Fitting a Minibinder to an Anti-Sigma Factor Antagonist

A threonine near the end of a helix, with hydrophobic side chains and arginines for neighbours, marks the site on our target, an anti-sigma factor antagonist from Planctomycetota. Facing it is a helical minibinder of 69 residues. Every structure and binding outcome here is computed, not measured.

Target sequence: MSGIAGKGPLKAIRWIEHVAVVDVAGDIDLNTSPEFQQGLLRVLDLRPGKLVVNLSGVMYMDSSGVASLVKMLSRARRTGAAMCLASMTDRVRDIFEITRLDRVFDIYPTEQEALASA

Starting binder: MSEKDKKKVKEKIEKMKEAIKKYEKENGEDPGEVYKIYMELFEAMMKAGVSAEEIKKIMEDFPKAFLSN

Predicted starting complex, target first:
């Protein structure tokens, strides 16, 4: 468990009751997305009721990062976990809006709003 | 937009159409590959200098129902 945080872009994993909150930082690109994806998969293997991916530290995300998030959303749906994204930087949020992926993910401006969601 | 950039965008549009058809026809279980191609199309349009408004229109034409499973 503790071996997931502090490596690559996953900086911390926090548990609030049944909710896993993952703090992510740095660029999510071809070089970092394998560790990003693997770390999130390990969190989902712990069967949280809800996964909140806090993106406040992510300044850039390319197609590999987006693909990783889509794969995690699909995995969460198959296991019955809710998944949402919180605290996107303006640059990342613009990408999701332009590509209309904002219609696919549950996205909240803050972690607190994501935690309060159903 | 250069002719090279136009050709690249057209190529990615065709790849995207093929990926969606394959996903729907095969009752696909890995939407990540479709979304990777989807984002590659977005990146190609950005590189070609396509405006954000025009990119939105093009991306809106592609169905996203394959994430509804």
């Amino acid at each position: 468990m503790s071996g997931i945080a502090g490596k690559g872009p996953l900086k911390a994993i926090r548990w609030i009751e049944h909710v896993a909150v993952v703090d992510v930082a740095g660029d999510i690109d071809l070089n970092t997305s394998p560790e990003f994806q693997q770390g999130l998969l390990r969190v989902l293997d712990l069967r949280p009721g809800k996964l909140v991916v806090n993106l406040s530290g992510v300044m850039y995300m390319d197609s590999s990062g987006v693909a990783s998030l889509v794969k995690m959303l699909s995995r969460a749906r198959r296991t019955g976990a809710a998944m949402c994204l919180a605290s996107m930087t303006d640059r990342v949020r613009d990408i999701f809006e332009i590509t209309r992926l904002d219609r696919v993910f549950d996205i909240y401006p803050t972690e607190q709003e994501a935690l309060a969601s159903a | 937009m250069s002719e090279k950039d136009k050709k690249k965008v057209k190529e990615k549009i065709e790849k995207m159409k093929e990926a969606i058809k394959k996903y729907e026809k095969e009752n696909g279980e890995d939407p990540g590959e479709v979304y990777k191609i989807y984002m590659e199309l977005f990146e190609a349009m950005m590189k070609a200098g396509v405006s954000a408004e025009e990119i939105k229109k093009i991306m809106e034409d592609f169905p996203k129902a394959f994430l509804s499973n």

That threonine is the target's Thr99, and the binder surrounds it with Tyr38, Met39 and Phe42 from helix 2 and Met59 from helix 3. Each mutant is made from the best design so far and compared with it.

The binder's Tyr35, in helix 2, rests against target Val70 and Leu101, while its Lys64, in helix 3, has no steady partner. Is the mutant with Y35R and K64A predicted to be a stronger binder than the start?

Result: No, weaker, and the model cannot place it confidently. Putting a charge against hydrophobic side chains is the likely cost, though the edits are not tested separately.

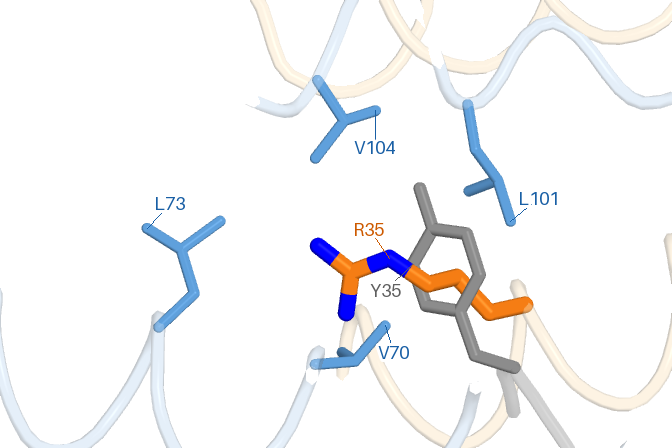
Y35R laid onto the earlier pose near target Val70, Leu101 and Val104, with the old side chain gray, the new one orange and target residues blue. Only one of the repeated predictions is pictured each time, with dashes for its possible hydrogen bonds; the text goes by what most predictions agree on, which may be fewer bonds.

Gly32, in the binder's helix 2, only grazes target Ala67, Val70 and Lys71. Is G32A harmful or helpful to the modelled complex?

Result: Helpful, and it carries forward. Alanine settles against target Val70 and Lys71. Binder Lys36 gains contact with target Ser63 and Ala67, and binder Met39 with Leu101, while binder Pro31 leaves Ser74. The added methyl probably fills a small gap and steadies the helix.

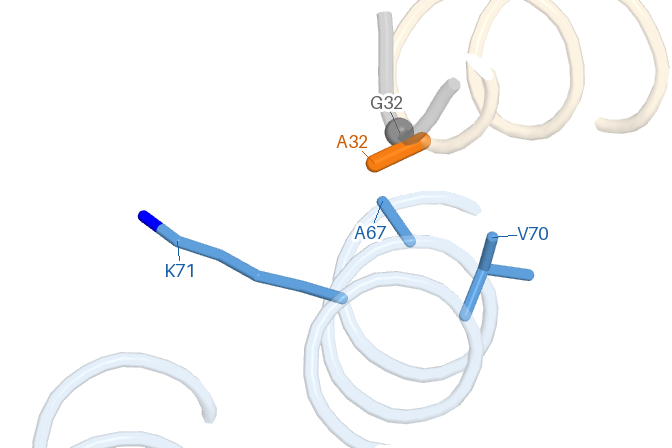
G32A beside target Ala67, Val70 and Lys71.

Glu18, in the binder's helix 1, makes no lasting contact with the target. Does the E18K mutant bind more tightly in the prediction?

Result: No, predicted binding is essentially unchanged, and glutamate stays. Lysine finds no partner either, which probably explains why reversing the charge matters so little.

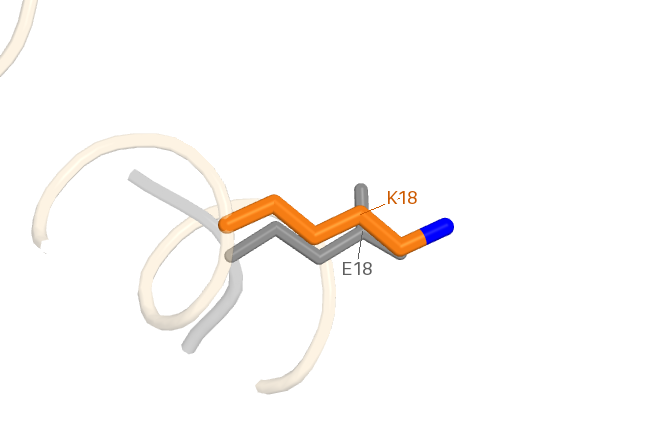
E18K, with no target residue near enough to draw.

The binder's Pro63, in helix 3, brushes target Arg100, and its Ser68, in the tail loop, has no steady contact. Would P63S and S68Y be worth keeping?

Result: Yes, predicted binding improves greatly, and both carry forward. The new serine still only brushes target Arg100, the tyrosine grazes target Arg103, and binder Leu67 now leans on Arg100. Such modest contacts hardly explain the gain. Removing proline may let helix 3 form more regularly, but neither edit can be credited alone.

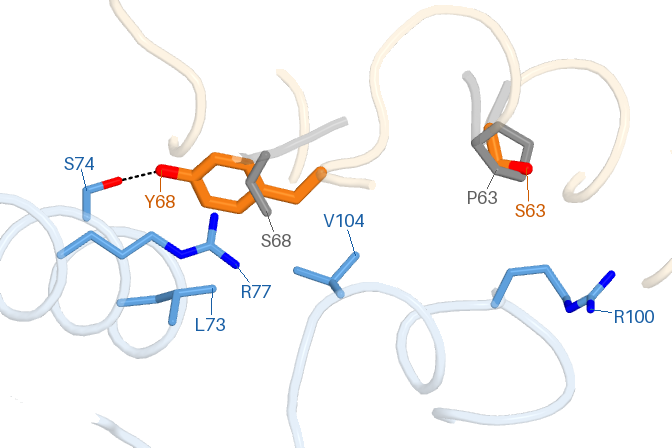
P63S and S68Y with target Leu73, Ser74, Arg77, Arg100 and Val104.

Binder Met39 lies against target Ser63, Val66, Thr99 and Leu101, and binder Tyr68 grazes Arg103. M39F with Y68D: keep or toss?

Result: Either. Predicted binding is about the same, so the best design so far stands. Phenylalanine adds contact with target Asp62 and Ile95, and aspartate forms a salt bridge with Arg103. More contacts, then, need not make a better design.

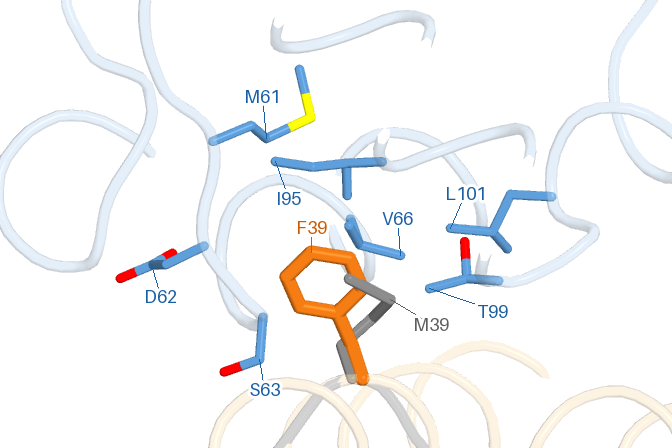
M39F among target Asp62, Ser63, Val66, Ile95, Thr99 and Leu101.

Glu43, in the binder's helix 2, hydrogen-bonds to the backbone of target Ser63 but sits near the like charge of target Asp62. Binder Tyr68 still skims Arg103. Do E43I and Y68M make a stronger binder?

Result: No, an equivalent one by prediction, and neither edit is kept. Isoleucine scarcely reaches target Ser63, methionine lies against target Leu73 and Arg77, and binder Met39 loses Leu101. A gain at the tail may offset the lost hydrogen bond.

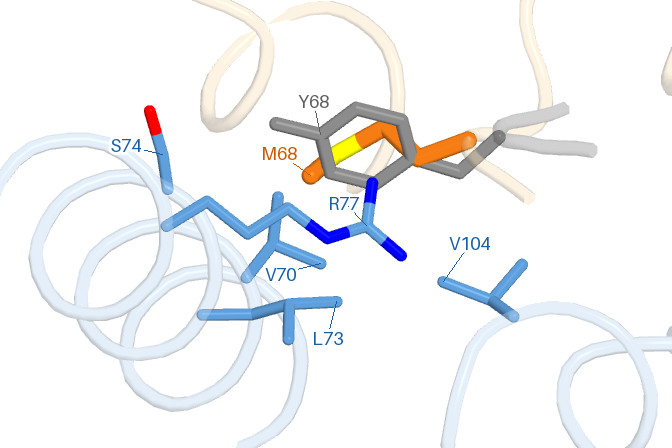
Y68M near target Leu73, Ser74 and Arg77.

Binder Tyr38 presses on target Thr99 and hydrogen-bonds to its backbone. Is Y38T harmful or helpful?

Result: Very harmful to predicted binding. The new threonine makes only glancing contact with Thr99, apparently too short to supply the bond. Binder Met39 shifts from Thr99 toward target Asp62 and Ile95, and binder Leu67 loses Arg100 and Val104, so the disturbance seems to spread.

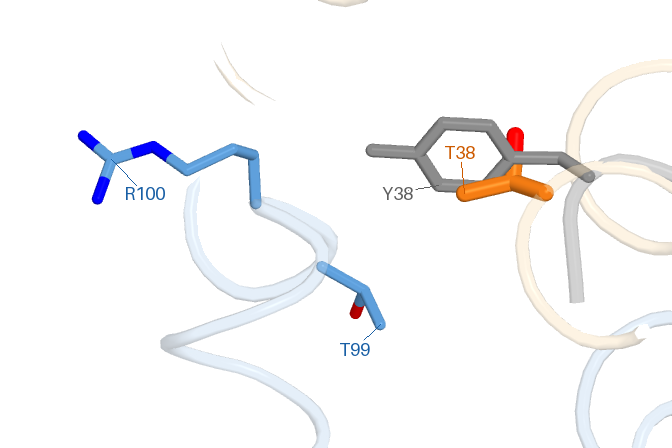
Y38T beside target Thr99 and Arg100.

Return to binder Glu43, bonded to the backbone of target Ser63 and close to the negative Asp62. Does the E43V mutant bind more tightly?

Result: No, predicted binding is far weaker. Valine holds no steady contact with the target. Since this edit comes alone, it suggests that the hydrogen bond outweighs the nearby repulsion, although valine's poor fit to helices may contribute.

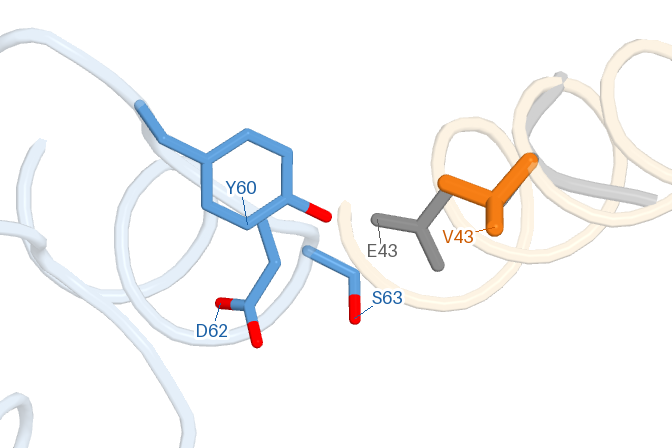
E43V near target Tyr60, Asp62 and Ser63.

Binder Tyr35 now covers target Val70, Leu101 and Val104, while Glu40, in the same helix, just reaches target Ser63. Would Y35N and E40K be worth adopting?

Result: No, predicted binding declines sharply, and no reliable arrangement of the complex emerges. Small, polar asparagine is probably a poor cover for this hydrophobic patch, though the charge reversal may share the blame.

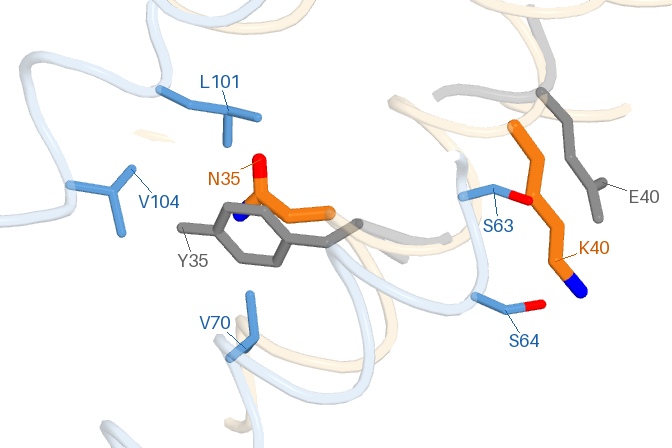
Y35N and E40K laid onto the earlier pose, with target Ser63, Val70, Leu101 and Val104.

Take binder Tyr35, on that same patch, together with binder Tyr38, which rests on target Thr99 and bonds to its backbone. Y35L with Y38R: keep or toss?

Result: Toss; computed binding is much worse. Leucine retains the patch contacts and arginine the backbone bond, but arginine does not lie against Thr99 as the ring did. Binder Pro31, Ala32 and Leu67 also lose contacts. Aromatic shape may matter at either position or both.

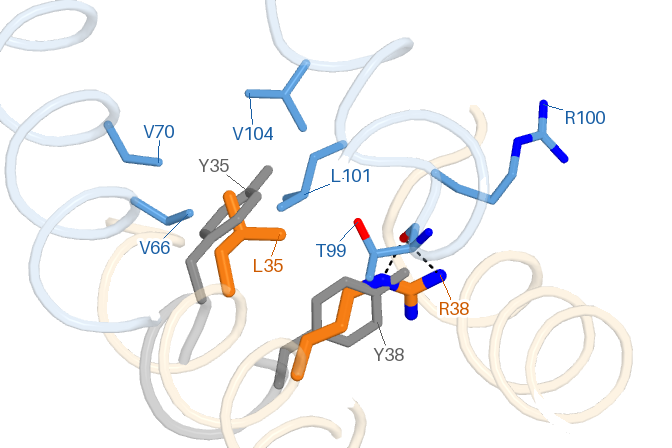
Y35L and Y38R with target Val70, Thr99, Leu101 and Val104.

Again we have binder Tyr35 over the hydrophobic patch and binder Glu40 at the fringe of target Ser63. Is the mutant with Y35A and E40Q a stronger binder?

Result: No, it is predicted to be far weaker, and its placement is uncertain. Alanine presumably leaves bare most of the surface that the ring covered; glutamine's share is unknown.

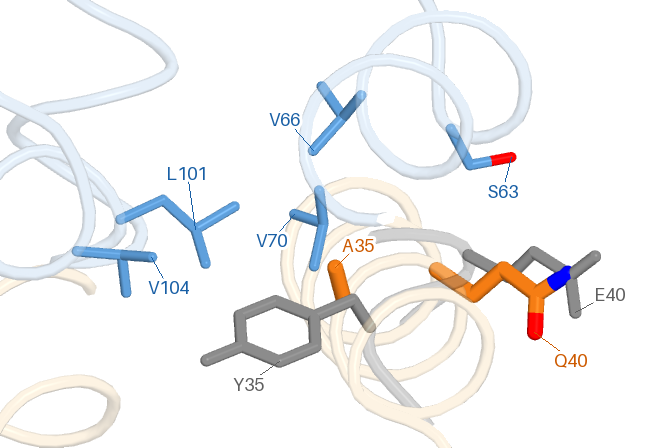
Y35A and E40Q with target Ser63, Val70, Leu101 and Val104.

Binder Met39 sits among target Ser63, Val66, Thr99 and Leu101, and binder Ile55, in helix 3, meets target Ile98. Are M39I and I55K harmful or helpful?

Result: Strongly harmful in the model. Isoleucine keeps methionine's partners, but lysine lets go of Ile98, and binder Ala32 loses target Ala67. The missing hydrophobic contact at position 55 is a plausible cause, though a branched side chain at 39 could also hurt.

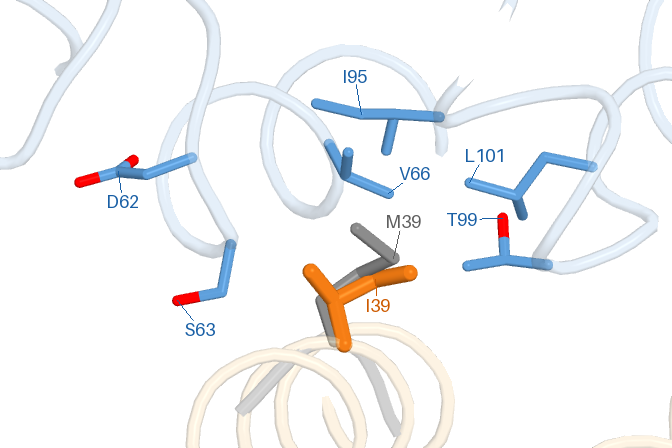
M39I among target Ser63, Val66, Thr99 and Leu101.

Lys36, in the binder's helix 2, lies along target Ser63 and Ala67, while binder Tyr68 lightly meets Arg103. With K36E and Y68E, does the binder hold more tightly?

Result: No, predicted binding is much weaker. Binder Glu68 gains a salt bridge with target Arg103, but Glu36 has no steady partner, Ala32 loses target Ala67, and binder Lys56 comes near the like charge of Arg100. The bridge seems unable to repay those losses.

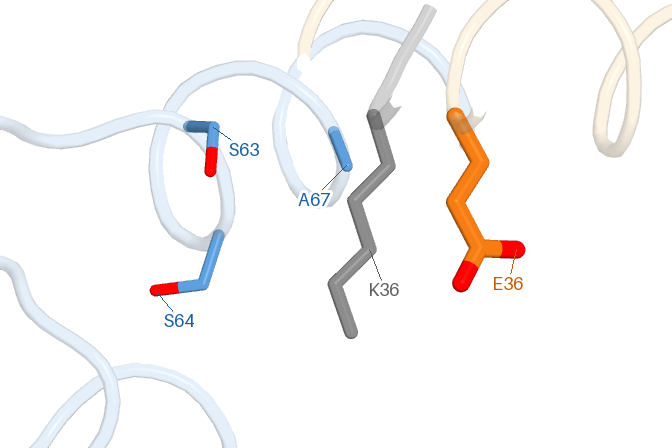
K36E beside target Ser63, Ser64 and Ala67.

Binder Phe42 nestles against target Ile95, Ile98 and Thr99, and binder Tyr68 has its light contact with Arg103. Would F42A and Y68N be worth keeping?

Result: No, modelled binding falls steeply. Alanine only grazes Thr99, and asparagine makes no lasting contact. Binder Met39 reaches target Ile95 but probably cannot fill the space left by the ring, which is the likelier of the two losses to matter.

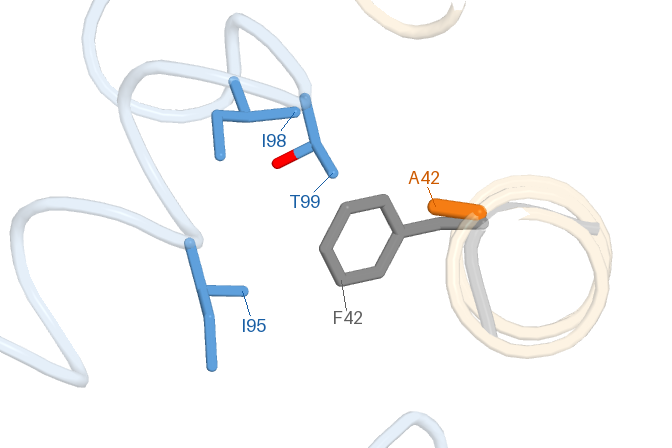
F42A facing target Ile95, Ile98 and Thr99.

The binder's Tyr35 spans target Val70, Leu101 and Val104, and its Tyr68 skims Arg103. Y35R with Y68L: keep or toss?

Result: Toss; predicted binding worsens greatly, with no dependable placement on the target. Arginine at 35 has now fared badly beside different companion edits, strengthening the inference that this patch disfavors charge.

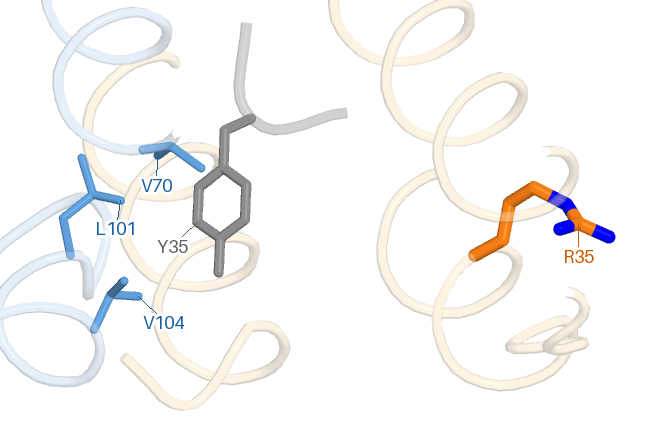
Y35R laid onto the earlier pose near target Val70, Leu101 and Val104.

Binder Glu43 bonds to the backbone of target Ser63, and binder Lys56, in helix 3, rests on target Ile98. Do E43D and K56E give a stronger binder?

Result: No, a far weaker one by prediction. Aspartate keeps the charge but loses the hydrogen bond, probably for lack of reach. The new glutamate trades Ile98 for a salt bridge with target Arg100, and binder Pro31, Ala32 and Tyr35 all shed contacts. Either edit could be responsible.

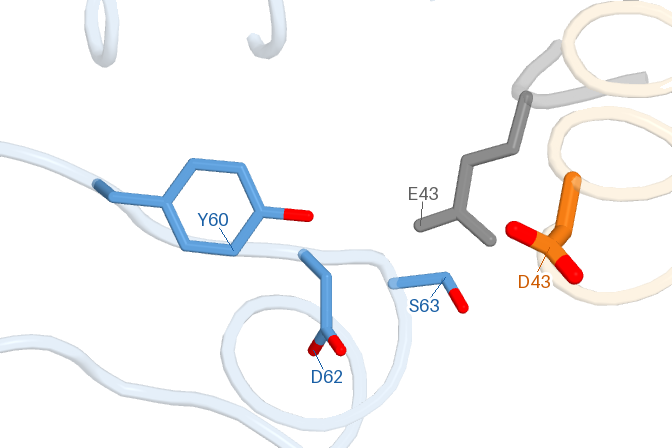
E43D near target Tyr60, Asp62 and Ser63.

In helix 3, the binder's own Ser63 brushes target Arg100, and its Lys64 has no steady partner. Are S63L and K64E harmful or helpful?

Result: Helpful to predicted binding, and both are kept. Leucine lies against target Arg100, and glutamate forms a salt bridge with target Arg103. Binder Leu67 moves from Arg100 and Val104 onto Arg103, while binder Met39 loses Leu101. Arginine offers a hydrocarbon stem and a charged tip, and the pair probably exploits both features, though we cannot divide the credit.

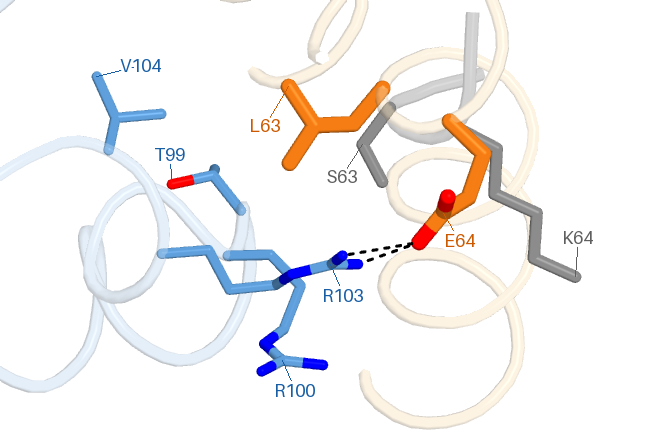
S63L and K64E with target Thr99, Arg100, Arg103 and Val104.

This mutant is the best overall, differing from the start by G32A, P63L, K64E and S68Y. It is predicted to bind far better than the starting design, through a confidently modelled interface in which binder Tyr68 also rests on target Arg103 and hydrogen-bonds to it.

Final binder: MSEKDKKKVKEKIEKMKEAIKKYEKENGEDPAEVYKIYMELFEAMMKAGVSAEEIKKIMEDFLEAFLYN

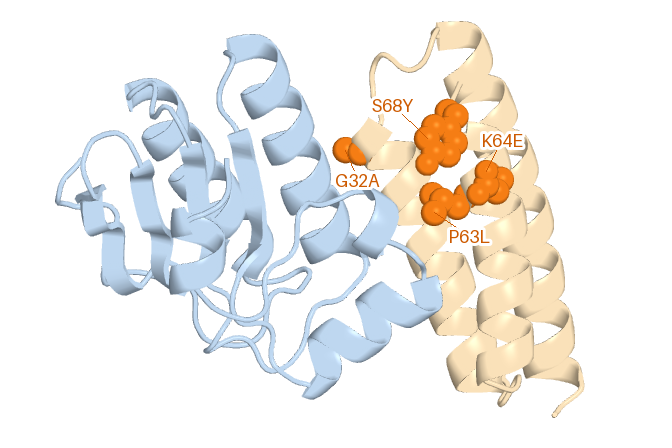
The final complex, with the target pale blue, the binder pale orange and side chains that differ from the start as orange spheres.

So what does this target want? Along the binder's helix 2, the predictions favor aromatic rings: Tyr35 over target Val70, Leu101 and Val104, Tyr38 on Thr99 and its backbone, and Phe42 against Ile95 and Ile98. They also favor alanine over glycine at binder position 32, and a glutamate at 43 long enough to reach the backbone of target Ser63. Paired edits give softer support to methionine or perhaps phenylalanine at 39, and to keeping the binder's Lys36, Ile55 and Lys56.

Near target Arg100 and Arg103, the predictions favor a mix of packing and complementary charge, supplied by the binder's Glu60, Leu63, Glu64, Leu67 and Tyr68. They argue against shrinking the helix 2 rings, placing charges on the hydrophobic patches, and accepting a new salt bridge at the price of established packing.